Biochemist: The target is PTS sugar transporter subunit IIA from a candidate division KSB1 bacterium: MRLSEYLSESLILLDLNTESKTEAFRAMVSTLAHENMISEPHTFLKEVIAREEIEPTCVGHGIALPHARTQCVDRPVIIIARTKRGIPFTPIPKDRVHLIFMMGTPADAPNLYLQLLSQLCRLLHNGAFREQLLTATTSQEVLQLLSQEPECANMSLAAA

The starting design is an 87-residue minibinder: MSKKEYKKDMLELLKRLEKNHKKFEKELEDDEEVKEFKKTRDKFEEELEDDDDDESDEELDQKMAQIMYNADELFIKYRKKKKKKKQ

The two are predicted to dock like this:
Amino acid sequence: MRLSEYLSESLILLDLNTESKTEAFRAMVSTLAHENMISEPHTFLKEVIAREEIEPTCVGHGIALPHARTQCVDRPVIIIARTKRGIPFTPIPKDRVHLIFMMGTPADAPNLYLQLLSQLCRLLHNGAFREQLLTATTSQEVLQLLSQEPECANMSLAAA
Amino acid sequence: MSKKEYKKDMLELLKRLEKNHKKFEKELEDDEEVKEFKKTRDKFEEELEDDDDDESDEELDQKMAQIMYNADELFIKYRKKKKKKKQ
Repeated sequence: MRLSEYLSESLILLDLNTESKTEAFRAMVSTLAHENMISEPHTFLKEVIAREEIEPTCVGHGIALPHARTQCVDRPVIIIARTKRGIPFTPIPKDRVHLIFMMGTPADAPNLYLQLLSQLCRLLHNGAFREQLLTATTSQEVLQLLSQEPECANMSLAAA
Repeated sequence: MSKKEYKKDMLELLKRLEKNHKKFEKELEDDEEVKEFKKTRDKFEEELEDDDDDESDEELDQKMAQIMYNADELFIKYRKKKKKKKQ
């Protein structure tokens, strides 16, 4: 499983300019709605906010994983936002977030959620990878970084 | 990143999350799923502190993801119980 399988250029927001996490969530859910990725955007937004209020999803290194297991999707959805200014996710200064990976997964497919979360944990512990995401200049560059599988090695070199 | 650095980063994350896990542990102390969650989390914490453990990075990632997933379920139970108390 690869995160890039659930993303497109339109689901990567390289220059999010919102002041709060709630505003960020609204912008990200609005994008999902405009891309026809979710069936009930207001419900999904409420679910993500409700989950975040129980335990902030900032996981260190300037990264947050807001999410909900939801009836609003038939398959996993992922949207990524980057913010140069950073967004406070808690009153603690070190919890300022610059990369947001928002996920929605079907409530009856726990294995898919686990696989996506496992992939994110691996990626997030790689400092060089995080720096590449923060300095990428195009959504295509971000998609390539997130593939984790060498597209060139599998497709270009094996062009049989 | 070396295996030792990887485990250290993961242990920091686990300890950060553990503070919040105690919310549902206190409220749901007799719940069997909560008891099993504590056992699993405490065992994983020990594995992360053990330099001799030879688990792959993928196995560590899967265990962390499972802990985060299970905690989400327990937070839902916690929120429902807290909501009932307000009524």

How does it sit on the target?

Structural biologist: All structures and binding effects here are computed, not measured. The binder's third helix makes most of the contacts. Its A65 lies against target L117 and S118, and its Y69 against target R69, P110, Y113 and L114. Its D72 forms a salt bridge with target R51 and hydrogen bonds with H67 and Y113. The first helix reaches target H125, V59, E55 and D95.

Biochemist: Does M1->V + A65->Y make a better or a worse binder?

Structural biologist: A far worse one, by prediction. Binder M1 only grazes target H125, whereas A65 sits against a target helix. Tyrosine may be too bulky there, but the variant cannot be placed reliably, and neither mutation is isolated.

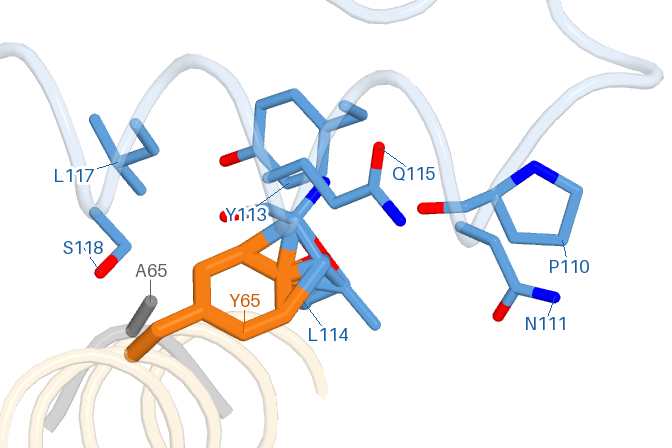
Binder A65->Y, with the old side chain gray, the new one orange, and target residues including L114, L117 and S118 blue. Throughout, dashed lines are the polar contacts of just the one model drawn; the text goes by what most predictions agree on, which may be fewer bonds.

Biochemist: Does D72->E + F75->Y bind better or worse than the parent sequence?

Structural biologist: Worse; predicted binding drops. Binder E72 keeps aspartate's partners and adds a salt bridge to target R69, while Y75 keeps target I54 but loses E55. The contacts don't clearly explain the drop, though they show that an extra salt bridge guarantees nothing.

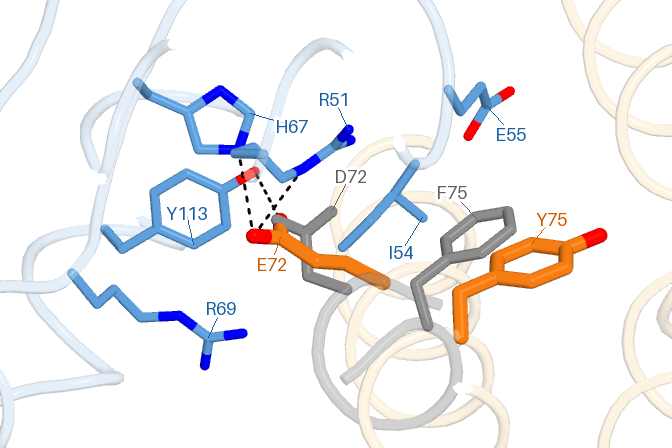
Binder D72->E + F75->Y with target R51, I54, E55, H67, R69 and Y113.

Biochemist: Does M64->L + D72->A improve or worsen binding?

Structural biologist: It worsens predicted binding greatly, leaving no dependable bound arrangement. In the parent sequence, M64 touches target C121 and D72 engages target R51, H67 and Y113. Alanine cannot make those polar interactions, which I suspect matters more than the conservative leucine swap.

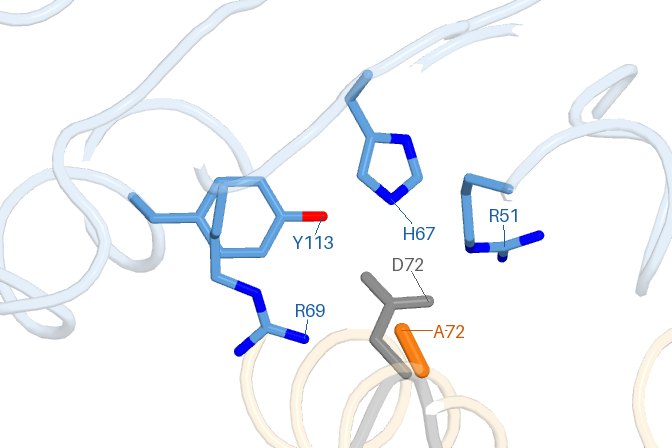
Binder D72->A, laid onto the earlier design's pose, with target R51, H67, R69 and Y113.

Biochemist: Is Y6->T + Y69->S a help, a hindrance, or neither?

Structural biologist: A major hindrance in the predictions, with the binder's placement uncertain. Binder Y6 rests on target H125, and Y69 both covers a largely nonpolar patch and hydrogen-bonds to target R69. Small hydroxyl side chains probably cannot replace the surface those rings supply.

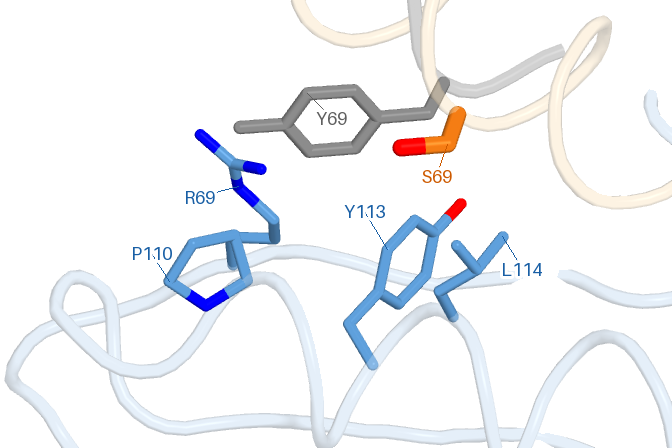
Binder Y69->S with target R69, P110, Y113 and L114.

Biochemist: If I dropped D9->H + A65->E, would I miss a better binder?

Structural biologist: No, drop it; computed binding declines steeply, and no convincing complex emerges. Binder D9 originally touches target H125. Glutamate at binder position 65 would put bulk and charge beside target L117, a plausible cause, though the histidine may contribute.

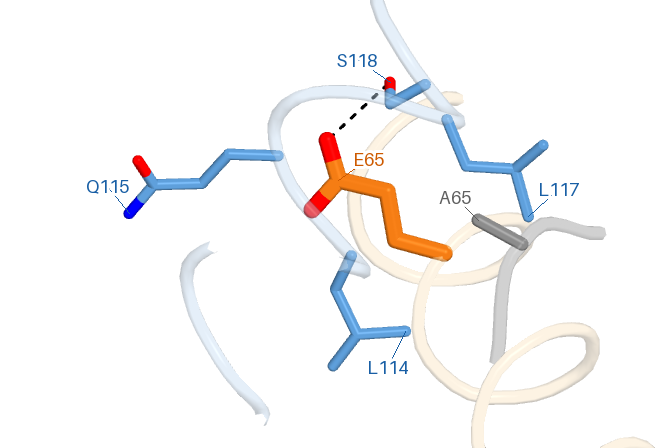
Binder A65->E with target L114, Q115, L117 and S118.

Biochemist: Tell me whether R79->Y gains or loses affinity.

Structural biologist: It gains predicted affinity and becomes the parent sequence. Both side chains lean from the third helix onto target I54, and an aromatic ring may suit that hydrophobic neighbour better than a flexible, charged arginine. Elsewhere, binder R16 is no longer close to the like charge of target K94, although N20 loses target E55 and D72 loses its hydrogen bond to target Y113.

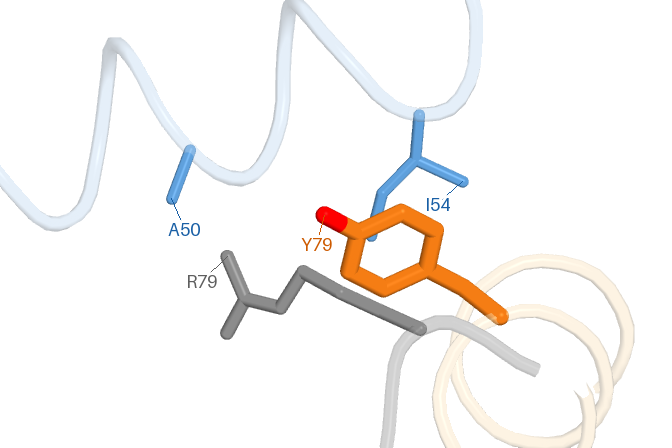
Binder R79->Y with target A50 and I54.

Biochemist: Does D9->R + E12->R turn that into a better or a worse binder?

Structural biologist: A much worse one, as modelled. On the first helix, D9 touches target H125 and E12 just brushes target H61. Reversing both charges might cause repulsion from basic target residues, but without a trustworthy pose that is conjecture.

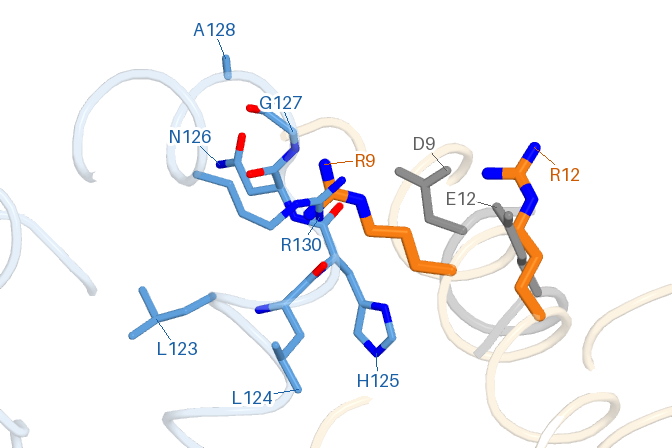
Binder D9->R + E12->R, laid onto the earlier design's pose, with target residues including H125, N126 and R130.

Biochemist: I'm deciding whether to order E73->W. Does it bind better or worse?

Structural biologist: Neither; it is predicted to be about the same, so E73 stays. Tryptophan trades a salt bridge with target R69 for packing against it, while binder Y69 loses its hold on that arginine. Binder K23 gains a salt bridge to target E55, so gains and losses may cancel.

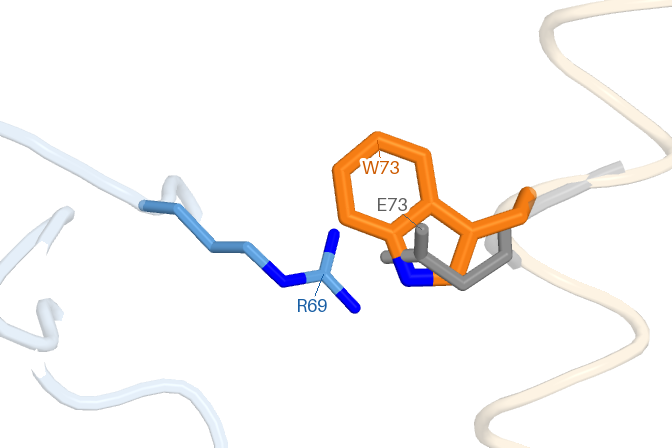
Binder E73->W with target R69.

Biochemist: Can you tell me whether R16->A + L17->F improves or worsens binding?

Structural biologist: It improves predicted binding greatly, and both mutations enter the parent sequence. Binder R16 touches target G60 and pairs with D95; alanine gives those up and meets target H61. Binder L17 has no steady contact, but phenylalanine reaches target V59. Binder M68 also gains V59 as L13 leaves it, and binder H21 hydrogen-bonds to target E55. Snugger packing along this target loop seems likely, though the credit belongs to the pair.

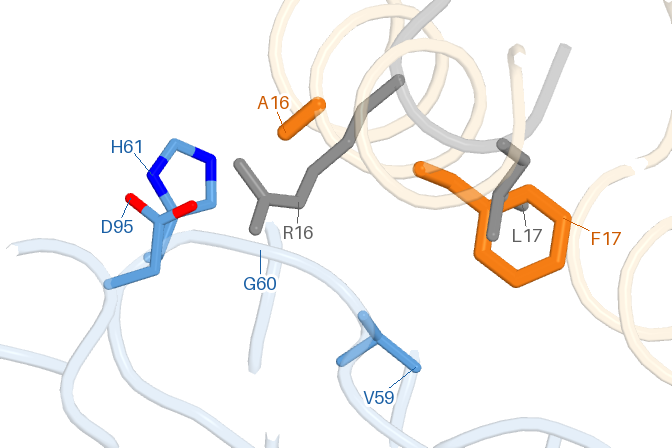
Binder R16->A + L17->F with target V59, G60, H61 and D95.

Biochemist: What is your verdict on A16->Y + Y79->F?

Structural biologist: A hindrance, by prediction. Binder Y16 exchanges target H61 for C58, V59, G60 and a hydrogen bond to D95, but binder F17 and M68 both lose V59. The tyrosine may be displacing better packing. Binder F79 still touches target I54, though its missing hydroxyl could also matter.

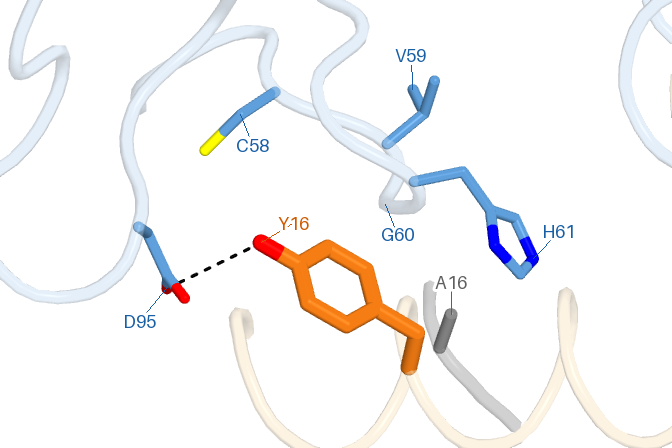
Binder A16->Y with target C58, V59, G60, H61 and D95.

Biochemist: Would skipping E58->R + Y79->L mean missing a better binder?

Structural biologist: No; expected binding falls sharply. Binder E58, on the third helix, only skims target R122, and arginine there brings two positive charges together. Binder L79 keeps target I54 but lacks a ring, and Q66 loses target L114. Repulsion and poorer packing could both contribute.

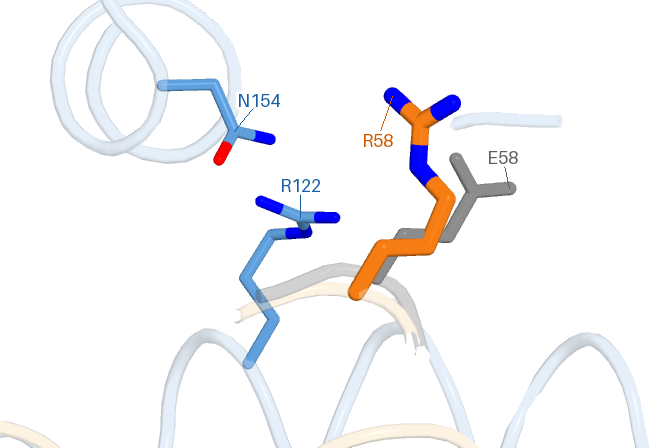
Binder E58->R with target R122 and N154.

Biochemist: Does N20->M + D72->Y gain or lose affinity?

Structural biologist: It loses a great deal of predicted affinity. Binder M20 reaches target C58 and D95, where asparagine makes only glancing contacts. But the parent sequence's D72 now bridges target R51 and R69 and hydrogen-bonds to H67, whereas tyrosine merely lies against R51 and H67. Binder Y69 also loses packing with target R69 and P110. Removing the negative charge looks the likelier problem.

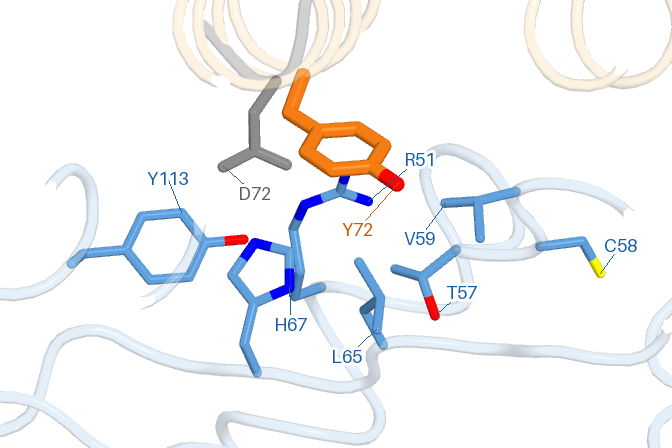
Binder D72->Y with target residues including R51, L65, H67 and Y113.

Biochemist: How do you assess D9->S + N20->I, better or worse?

Structural biologist: A better binder in the predictions, and the new parent sequence. Binder S9 stays against target H125 and adds a hydrogen bond to it, while I20 settles onto target C58, a reasonable partner for a nonpolar side chain. Binder M1 gains target N126, and M68 gains target C121. This step cannot tell us which mutation matters more.

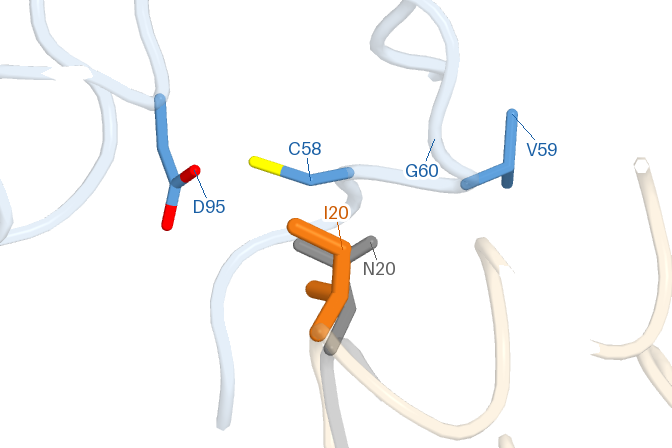
Binder N20->I with target C58, V59, G60 and D95.

Biochemist: Does S9->T + D72->H bind better or worse than that parent sequence?

Structural biologist: Far worse; modelled binding drops. Binder T9 preserves serine's contacts with target H125. Binder H72 hydrogen-bonds to target R51 and H67 but forfeits the salt bridges, suggesting that hydrogen bonding cannot substitute for charge here. Binder I20 gains target V59, while A16 loses target H61 and Y69 loses packing against target R69.

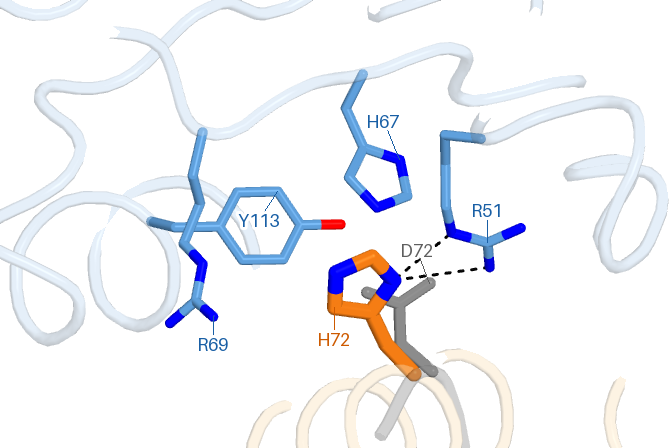
Binder D72->H with target R51, H67, R69 and Y113.

Biochemist: Does F17->I + A65->V improve or worsen binding?

Structural biologist: It worsens predicted binding severely. Binder I17 still meets target V59, and V65 adds target L114, C121 and M155 to alanine's neighbours. Yet binder A16 loses target H61, and H21 loses hydrogen bonds to target E55 and the C58 backbone. Valine may wedge the interface out of position, or losing the ring may loosen the first helix.

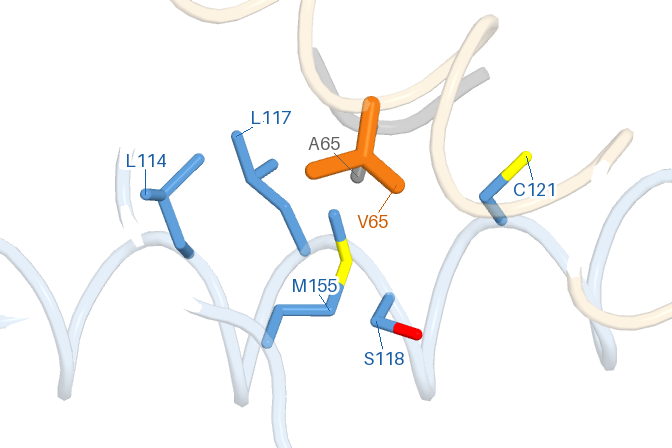
Binder A65->V with target L114, L117, S118, C121 and M155.

Biochemist: Which design comes out best overall?

Structural biologist: The one carrying D9->S + R16->A + L17->F + N20->I + R79->Y, predicted to bind far better than the start, with a confidently modelled interface: MSKKEYKKSMLELLKAFEKIHKKFEKELEDDEEVKEFKKTRDKFEEELEDDDDDESDEELDQKMAQIMYNADELFIKYYKKKKKKKQ

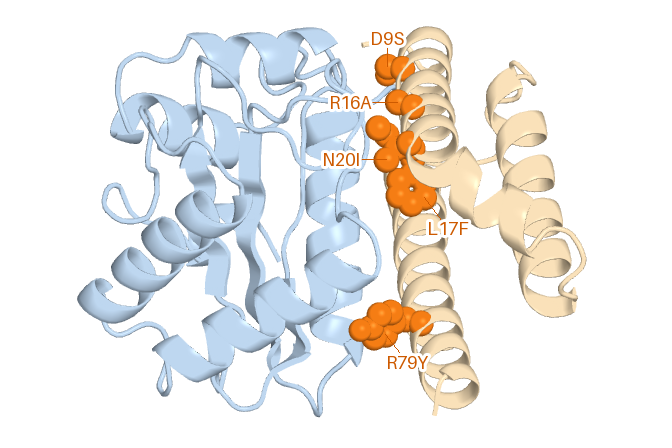
The whole final complex, with the target pale blue, the binder pale orange, and side chains that differ from the start as orange spheres.

Biochemist: So what does this target want from a binder?

Structural biologist: On the binder's third helix, the predictions favor aspartate at 72 facing target R51, R69 and H67, a small alanine at 65 against target L117 and S118, and tyrosine at 69 over target Y113 and L114. Tyrosine at 79, beside target I54, is the only gain traced to a single mutation, while position 73 tolerates glutamate or tryptophan.

On the first helix, they favor a small residue at 16 alongside phenylalanine at 17 and isoleucine at 20, covering the target loop from C58 to H61, with serine at 9 hydrogen-bonding to target H125.

They disfavor designs that replace binder D72, enlarge A65 or A16, shrink Y69, or put arginine at 9, 12 or 58. Those warnings all come from paired mutations, and are firmest at 65 and 72, where several different replacements accompany poorer predicted binding.